Client: The target is the Na-translocating system protein MpsC family protein from Patulibacter sp. DM4.

Target sequence: MAWSPAPRTVARHAPPGLGCERCRVGARTRSGAKEIANGIAQIYKDSYGRGPEAIRVYNVRQDAVLCVLEGTHSAAERTQVEMGEARRVRETRVFVQTGRRASSCDVVAAATNRSVRGYVAGHDPVQDISTEFFLLDPDPAERS

Starting minibinder: DDEEEEILKAAKKLVRKFLASLGIKTIKEIDDDNIDDDGDVYLYAEYIDDDGNEVYLAVIINGKTYTIEQ

Co-folded model of the target and the binder:
């Protein structure tokens, strides 16, 4: 409500980091979920020139993060699927997801202040759905 | 700014319709944050699904034609 200020560009410093909430409690992922959504979308934009139309971020029992992305295809990819080349689209998408693993894991680690110990990704070219699954290390109680 | 505010209003309406189409009635917040260098508008909604999971949704609308699908 009080956020319709004139200096819009000031409010949007692309990667500056309130993503680290370490002085707070890492139990809540609300602000982390936003940064995960934005960071993952940016990786897709960098990879294909456009991001997804939608991202859902799920916090799975504090042990994992699941992102479900919809509407990721370029016009060329939609044409390839229509031409019966869905397998080619899937293979390319998964290859890029794998190649961007480090960047994707960094987004999640920064947003959650937790280490990522596992990464699994996939793509359904018929439905145009991508998944990004991140398994987290346990939330440490120590602060040394 | 008048044009941008109208776009944001229309986009928020689309997000509400999309969530309603999924049967989601409990929406904690719909917000907008970013108009980036590409002209993309990010809209955010936080809701609880039927299983009680907290879900954070981001919808990205480019200045071109955009259609939300189920």
């Amino acid at each position: 409500m009080a956020w319709s200020p004139a200096p819009r560009t000031v409010a949007r410093h692309a990667p500056p980091g309130l993503g680290c909430e370490r002085c707070r409690v890492g139990a809540r992922t609300r602000s982390g979920a936003k940064e995960i959504a934005n960071g993952i979308a940016q990786i897709y934009k960098d990879s294909y020139g456009r991001g997804p139309e939608a991202i859902r971020v799920y916090n799975v029992r504090q042990d994992a993060v699941l992102c479900v992305l919809e509407g990721t295809h370029s016009a060329a990819e939609r044409t390839q699927v229509e031409m019966g080349e869905a397998r080619r689209v899937r293979e390319t998408r998964v290859f890029v997801q794998t190649g961007r693993r480090a960047s994707s894991c960094d987004v999640v680690a920064a947003a959650t202040n937790r280490s990522v110990r596992g990464y699994v990704a996939g793509h359904d070219p018929v439905q145009d759905i991508s998944t990004e699954f991140f398994l987290l290390d346990p939330d440490p109680a120590e602060r040394s | 700014d008048d044009e941008e505010e109208e776009i944001l209003k229309a986009a928020k309406k689309l997000v509400r319709k999309f969530l309603a189409s999924l049967g989601i009635k409990t929406i904690k917040e719909i917000d907008d944050d970013n108009i980036d260098d590409d002209g993309d508008v990010y809209l955010y909604a936080e809701y609880i699904d039927d299983d009680g999971n907290e879900v954070y949704l981001a919808v990205i609308i480019n200045g071109k034609t955009y259609t939300i699908e189920q």

Consultant: Every structure and outcome here is a computed prediction, not a measurement.

Client: The first mutant is p.Asp38Gln+p.Ile60Thr. Binder Asp38 forms a salt bridge with target Lys45, while binder Ile60 rests against target Pro52 and pairs its backbone with target Glu53. Is this a gain or a loss for predicted binding?

Consultant: A predicted loss, so the parent sequence stays. The mutant cannot be placed reliably on the target. Losing either the charge or the hydrophobic contact could explain it.

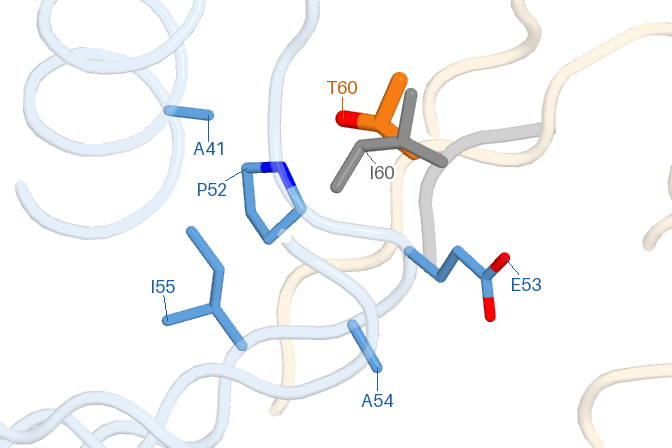
Edit p.Ile60Thr overlaid on the parent's pose near target Pro52 and Glu53, with the old side chain gray, the new orange and target residues blue. These views use one predicted model apiece and draw its polar contacts as dashes; the text goes by what most predictions agree on, which may be fewer bonds.

Client: Is p.Phe18His+p.Asp32Glu+p.Glu46Gln+p.Val55Phe predicted to bring stronger binding? In the binder, Phe18 grazes target Glu70, Asp32 has no steady partner, Glu46 meets target Arg30, and Val55 lies against target Arg56 and Tyr58.

Consultant: No, predicted binding weakens, and no dependable complex emerges. Phenylalanine may crowd the valine's site, but the four edits cannot be separated.

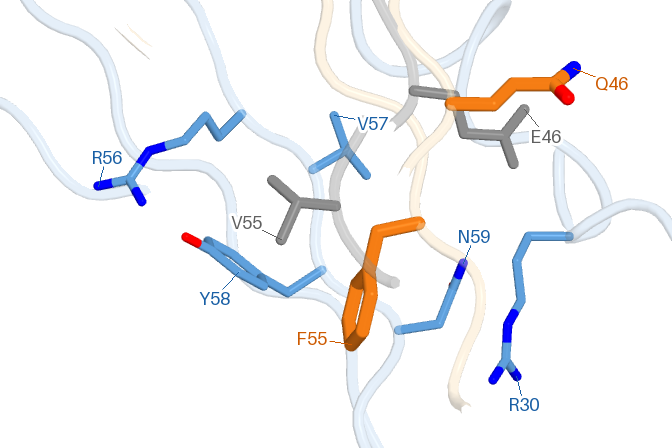
Edits p.Val55Phe and p.Glu46Gln with target Arg30, Arg56 and Tyr58.

Client: Is the interaction likely to be reinforced by p.Asp36Asn+p.Tyr42Arg+p.Asp49Arg+p.Val55Ala? Binder Asp36 bridges to target Lys45, Tyr42 touches target Asn38, Asp49 brushes target Tyr58, and Val55 meets target Arg56 and Tyr58.

Consultant: No, it is predicted to be undermined, with the new contacts uncertain. Removing two acids and adding two arginines plausibly suits this positively charged surface poorly.

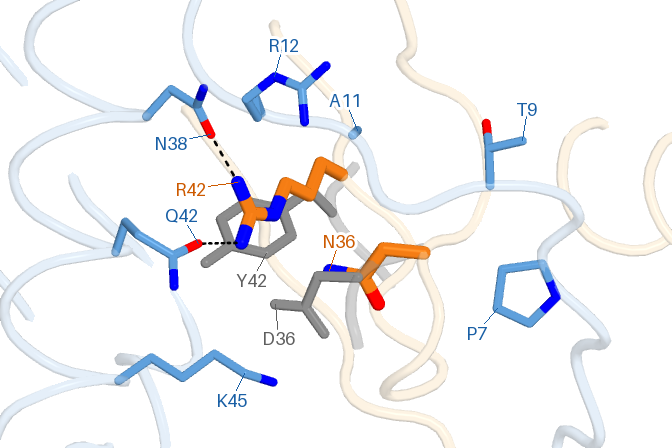
Edits p.Tyr42Arg and p.Asp36Asn with target Asn38, Gln42 and Lys45.

Client: What verdict would you give p.Glu4Leu+p.Leu57Lys? Glu4, in the binder's helix, makes no lasting contact. Leu57, in its third strand, skims target Ala54, Ile55 and Arg56.

Consultant: Unfavourable; computed binding goes down, and the docking is unresolved. A lysine near target Arg56 might be repelled.

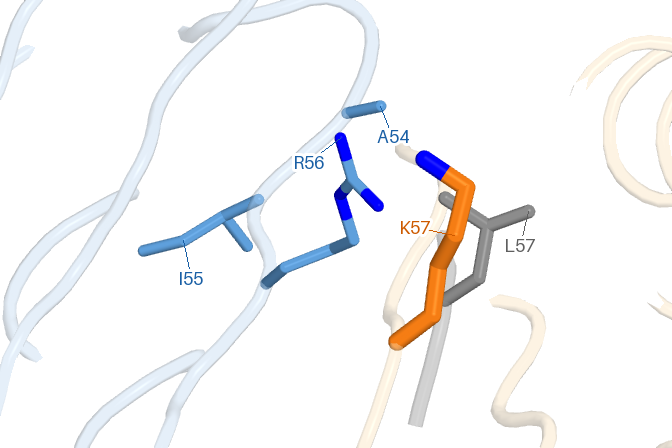
Edit p.Leu57Lys with target Ala54, Ile55 and Arg56.

Client: Is p.Glu4Ala+p.Tyr42His+p.Leu57Ile+p.Ile60Lys expected to bind more tightly, and so worth synthesizing? Binder Glu4 has no partner, Tyr42 meets target Asn38, Leu57 skims the target strand, and Ile60 contacts target Pro52 and Glu53.

Consultant: No, it is expected to bind worse. No trustworthy arrangement appears. A smaller ring at binder position 42 or a positive charge at 60 could be responsible.

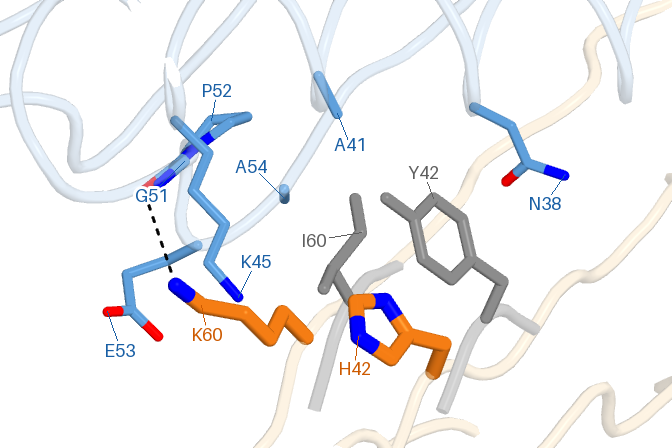
Edits p.Ile60Lys and p.Tyr42His with target Asn38, Pro52 and Glu53.

Client: Is p.Tyr44Asp+p.Val59Ile predicted to make a better or a worse binder? Tyr44, in the binder's second strand, lies against target Lys34 and Asn38, hydrogen-bonding to the latter. Binder Val59 just reaches target Glu53 and Ala54.

Consultant: A worse one, as modelled, with no clear placement. Losing the ring and its hydrogen bond may be costly in these surroundings, though the bulkier isoleucine could also matter.

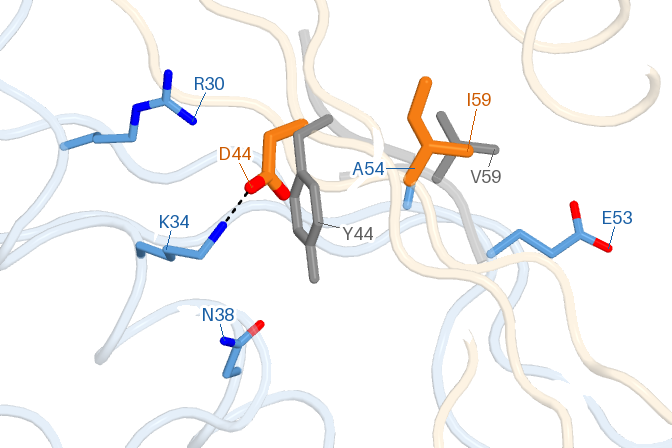
Edits p.Tyr44Asp and p.Val59Ile with target Lys34, Asn38 and Glu53.

Client: Is p.Lys28Arg+p.Ala58Leu a gain or a loss? Lys28, in the binder's first strand, has no steady contact. Ala58, in its third, makes only a backbone hydrogen bond to target Ile55.

Consultant: A predicted gain, and this mutant becomes the parent sequence. Binder Leu58 keeps that bond and reaches target Ala37, while Arg28 stays unengaged. The pose shifts, and binder Asp32 gains a salt bridge to target Lys34. Leucine probably fills hydrophobic space that alanine leaves empty, although its effect is not isolated.

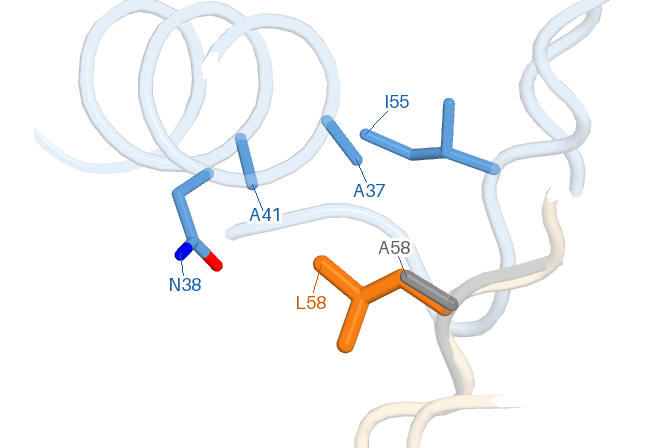
Edit p.Ala58Leu with target Ala37 and Ile55.

Client: Is p.Leu58Phe+p.Ile60Met expected to bind more strongly than the new parent sequence? Binder Leu58 contacts target Ala37 and Ile55, and Ile60 holds a backbone bond to target Glu53.

Consultant: No, predicted binding weakens sharply, and the binder finds no convincing position. The space beside target Ala37 may be too tight for a rigid ring, though methionine could share the blame.

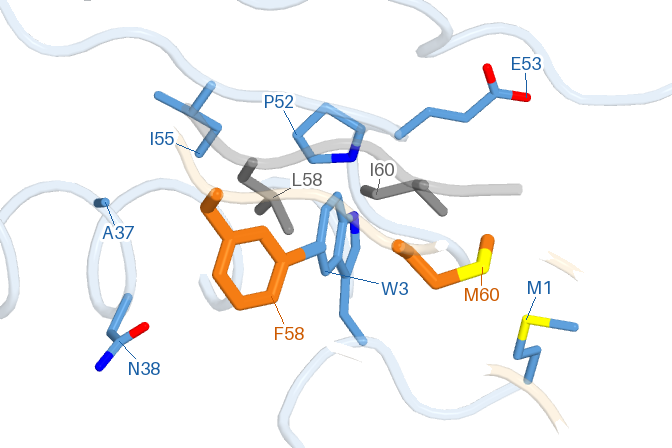
Edits p.Leu58Phe and p.Ile60Met with target Ala37, Pro52 and Ile55.

Client: Is p.Tyr47Trp+p.Leu57Ile likely to reinforce the interaction? Binder Tyr47 hydrogen-bonds to target Arg56, and Leu57 lightly touches that same target strand.

Consultant: No, the prediction has it badly undermined, with no contacts to trust. Tryptophan adds bulk and lacks tyrosine's hydroxyl, while isoleucine branches closer to the backbone. Either might disturb the fit.

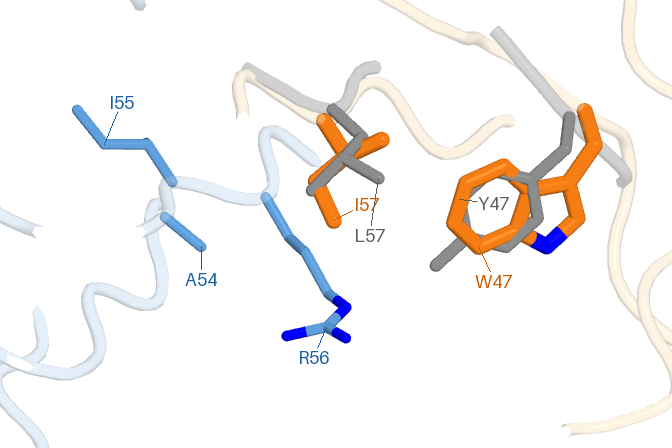
Edits p.Leu57Ile and p.Tyr47Trp overlaid on the parent's pose, with target Ala54, Ile55 and Arg56.

Client: What is your verdict on p.Glu6Ile+p.Tyr56Phe? Binder Glu6 has no regular partner. Tyr56, in the binder's third strand, sits against target Ala33, Lys34 and Ala37 and pairs its backbone with target Val57.

Consultant: Neutral; computed binding is about flat, so the parent sequence stays. Binder Phe56 keeps all those contacts, and in a shifted pose binder Asp38 settles against target Lys45. The tyrosine's hydroxyl seems dispensable.

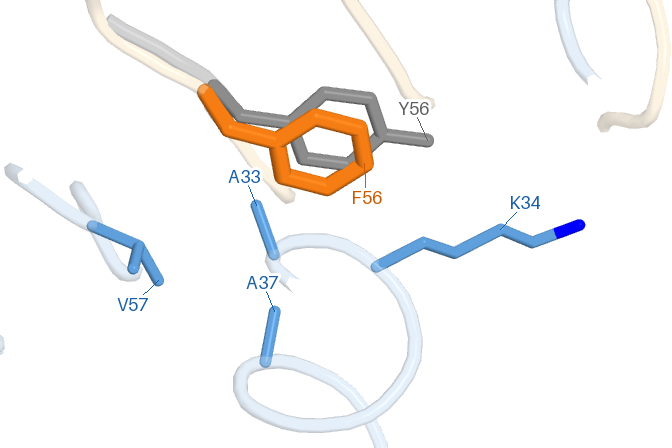
Edit p.Tyr56Phe with target Ala33, Lys34 and Ala37, the parent overlaid on the new pose.

Client: Is p.Asp38Ser+p.Tyr44Phe+p.Tyr56Gln+p.Ile60Leu worth making? Binder Asp38 bridges to target Lys45, Tyr44 hydrogen-bonds to target Asn38, Tyr56 covers target Ala33, Lys34 and Ala37, and Ile60 pairs with target Glu53.

Consultant: No, it is predicted to bind far worse, without a settled pose. It gives up a charge, a hydroxyl and an aromatic ring against the target helix, any of which could matter.

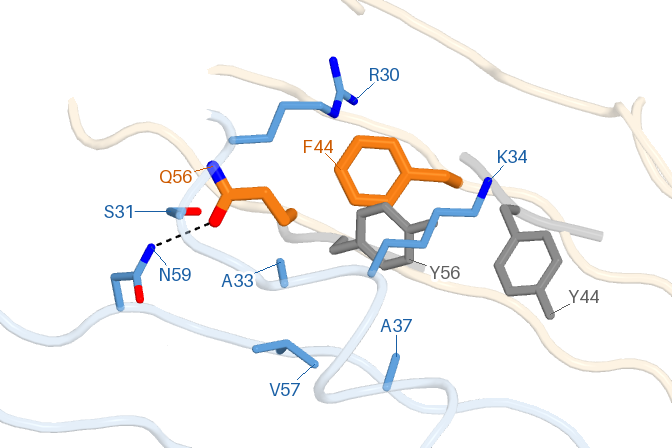
Edits p.Tyr56Gln and p.Tyr44Phe with target Ala33, Lys34 and Ala37.

Client: Is the binder expected to be better or worse with p.Asp38Asn+p.Leu58Tyr? Its loop residue Asp38 pairs with target Lys45, and its Leu58 nestles against target Ala37.

Consultant: Far worse in the prediction, and its placement is unreliable. This second aromatic at binder position 58 again suggests crowding, but the lost charge is an equally plausible cause.

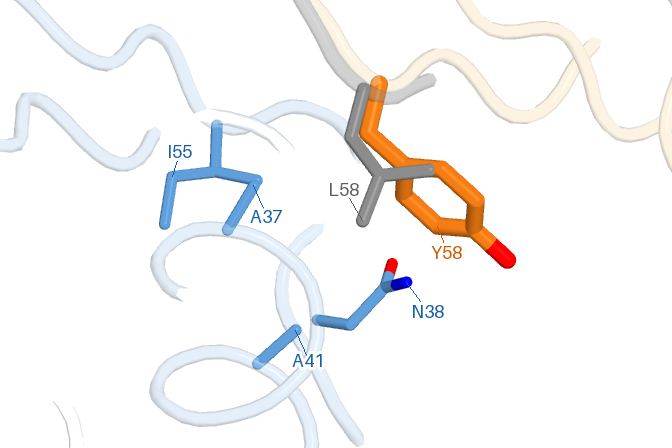
Edit p.Leu58Tyr with target Ala37, Ala41 and Ile55.

Client: Would p.Asp38Asn+p.Val55Ser be a gain or a loss? It alters the same partner of target Lys45, plus the binder valine lying against target Arg56 and Tyr58.

Consultant: A large predicted loss, with no credible complex. Small, polar serine probably replaces valine's packing poorly. Every mutant so far that removes binder Asp38 or Val55 fares worse, though always alongside other edits.

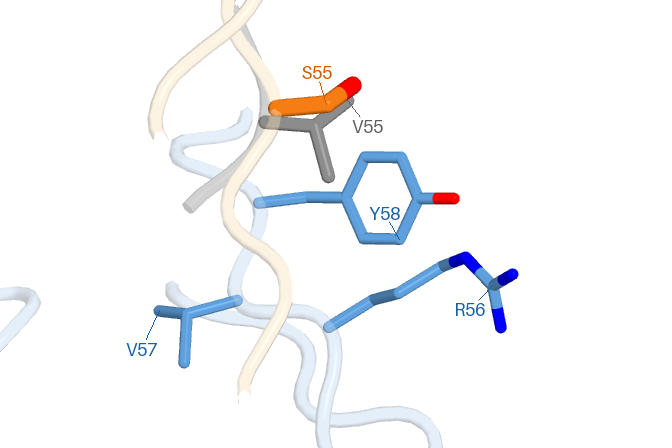
Edit p.Val55Ser overlaid on the parent's pose, with target Arg56 and Tyr58.

Client: Does p.Glu46Gln+p.Leu58Ala strengthen predicted binding? Binder Glu46 now forms a salt bridge with target Arg30, and Leu58 touches target Ala37.

Consultant: No, modelled binding weakens. The pose shifts, and binder Gln46 only grazes target Arg30. Binder Ala58 keeps its backbone bond to target Ile55 but no longer reaches target Ala37. That fits a useful role for leucine, although the salt bridge disappears too.

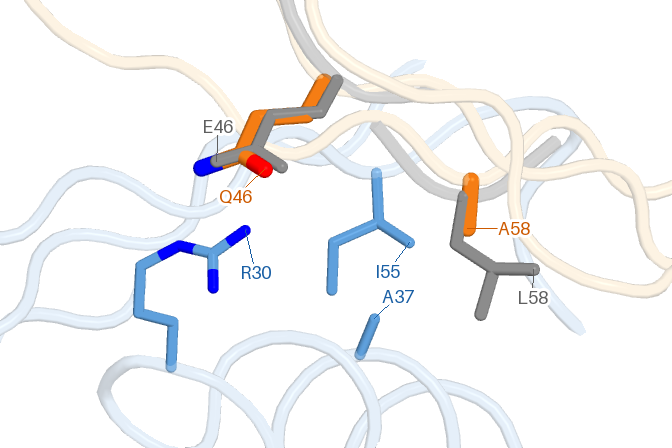
Edits p.Leu58Ala and p.Glu46Gln with target Arg30, Ala37 and Ile55, the parent overlaid on the new pose.

Client: Is the interaction likely to be reinforced by p.Phe18Trp+p.Tyr56Phe? Phe18, in the binder's helix, now brushes target Arg56, and binder Tyr56 covers target Ala33, Lys34 and Ala37.

Consultant: Yes, reinforcement is predicted, and this becomes the parent sequence. In a different pose, binder Trp18 lies against target Trp3 and Ala54, while binder Phe56 keeps the tyrosine's contacts and adds target Thr29. Since the earlier mutant containing p.Tyr56Phe is neutral, tryptophan's broader surface is the likelier contributor, by inference only.

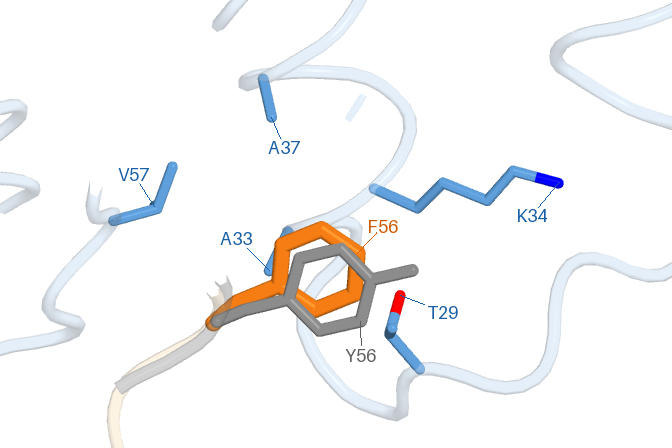
Edit p.Tyr56Phe with target Thr29, Ala33, Lys34 and Ala37, the parent overlaid on the new pose.

Client: What verdict does p.Asp33Gln+p.Tyr42Trp+p.Tyr44Asp+p.Leu57Ala get? Binder Asp33 currently lacks a steady partner, Tyr42 skims target Asn38 and Lys45, Tyr44 contacts target Lys34 and Asn38, and Leu57 grazes target Ala54 through Arg56.

Consultant: Favourable; predicted binding goes up, and all four edits carry forward. Binder Gln33 leans on target Lys34 and hydrogen-bonds to target Asn38. Trp42 covers target Asn38 and Ala41, Asp44 forms a salt bridge with target Lys34, and Ala57 meets target Arg56. As the pose shifts, binder Leu14 reaches target Trp3 and binder Trp18 reaches target Arg56, while the binder's Asp32 salt bridge and Tyr47 hydrogen bond vanish.

Notably, p.Tyr44Asp also appears in an earlier losing mutant. Here the glutamine and tryptophan may take over the tyrosine's work at target Asn38, letting the acid pay off.

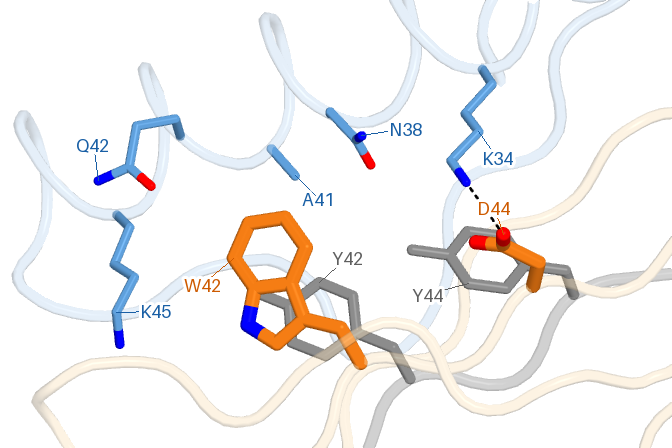
Edits p.Tyr42Trp and p.Tyr44Asp with target Lys34, Asn38 and Ala41.

Client: Is p.Asn34Lys+p.Leu43Ile worth synthesizing? These binder residues, in the first and second strands, make no steady target contact.

Consultant: Yes, likely worth it; binding is predicted to improve, and this becomes the parent sequence. Neither new residue engages the target steadily. The pose shifts, and binder Asp38 loses its packing against target Lys45 but keeps the salt bridge. The contacts do not explain this gain.

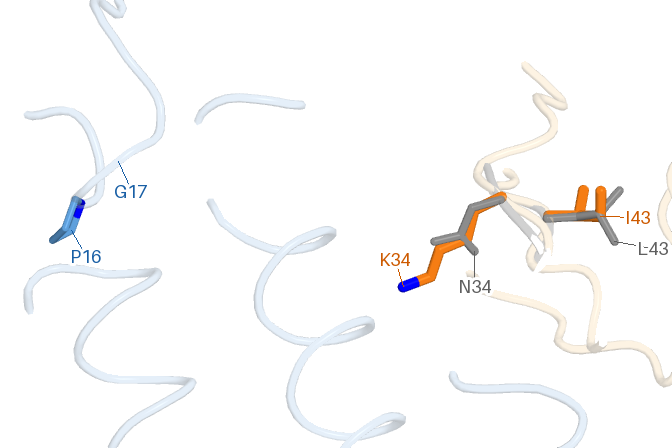
Edits p.Asn34Lys and p.Leu43Ile with target Pro16 and Gly17.

Client: Is p.Asp2Pro+p.Asp37Pro expected to give a better or a worse binder? Asp2, at the start of the binder's helix, and Asp37, in a loop, have no lasting target contacts.

Consultant: Neither; predicted binding stays comparable, and the parent sequence is kept. The pose shifts, but neither proline gains a partner. Helix starts and loops often accommodate proline, which may explain the tolerance.

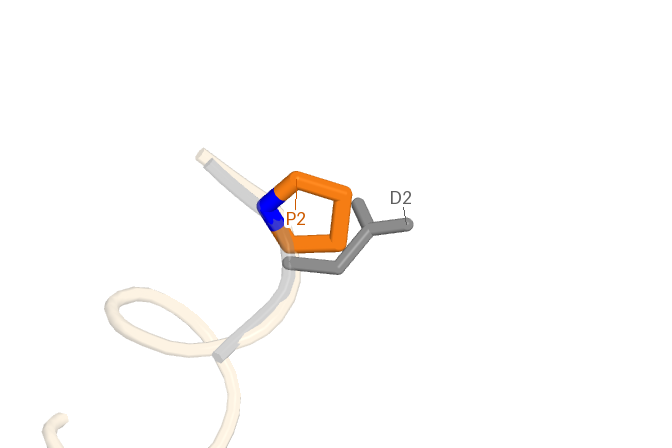
Edit p.Asp2Pro, the parent overlaid on the new pose, with no target residue near enough to draw.

Client: Which design is best overall?

Consultant: The parent sequence reached with p.Asn34Lys+p.Leu43Ile. It also carries p.Phe18Trp+p.Lys28Arg+p.Asp33Gln+p.Tyr42Trp+p.Tyr44Asp+p.Tyr56Phe+p.Leu57Ala+p.Ala58Leu. It is predicted to bind far better than the starting design, with a confidently modelled interface.

Final sequence: DDEEEEILKAAKKLVRKWLASLGIKTIREIDDQKIDDDGDVWIDAEYIDDDGNEVFALVIINGKTYTIEQ

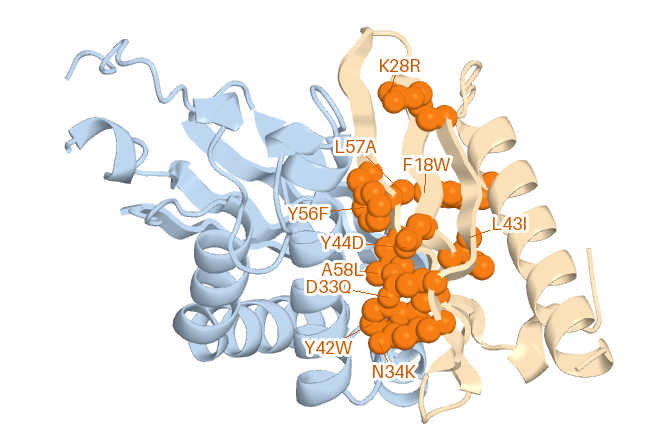
The whole final complex, target pale blue and binder pale orange, with side chains that differ from the start as orange spheres.

Client: What does this target want from a binder?

Consultant: The predictions favor strand pairing, with the backbones of binder positions 56, 58 and 60 bonded to target Val57, Ile55 and Glu53. Along that binder strand they favor valine at 55 against target Tyr58, an aromatic ring at 56 over target Ala33, Lys34 and Ala37, leucine at 58 against target Ala37 and Ile55, and isoleucine kept at 60.

Around this core they favor binder tryptophans at 18, against target Ala54 and Arg56, and at 42, against target Asn38 and Ala41. Binder aspartates at 36, 38 and 40 complement target Lys45. Another at 44 suits target Lys34 in the design where binder Gln33 and Trp42 attend to target Asn38.

They disfavor neutralizing the acids around target Lys45, replacing binder Val55, putting aromatics at binder position 58, or adding positive charge at 42, 57 or 60. Each of these lessons is an inference, since every mutant combines several edits.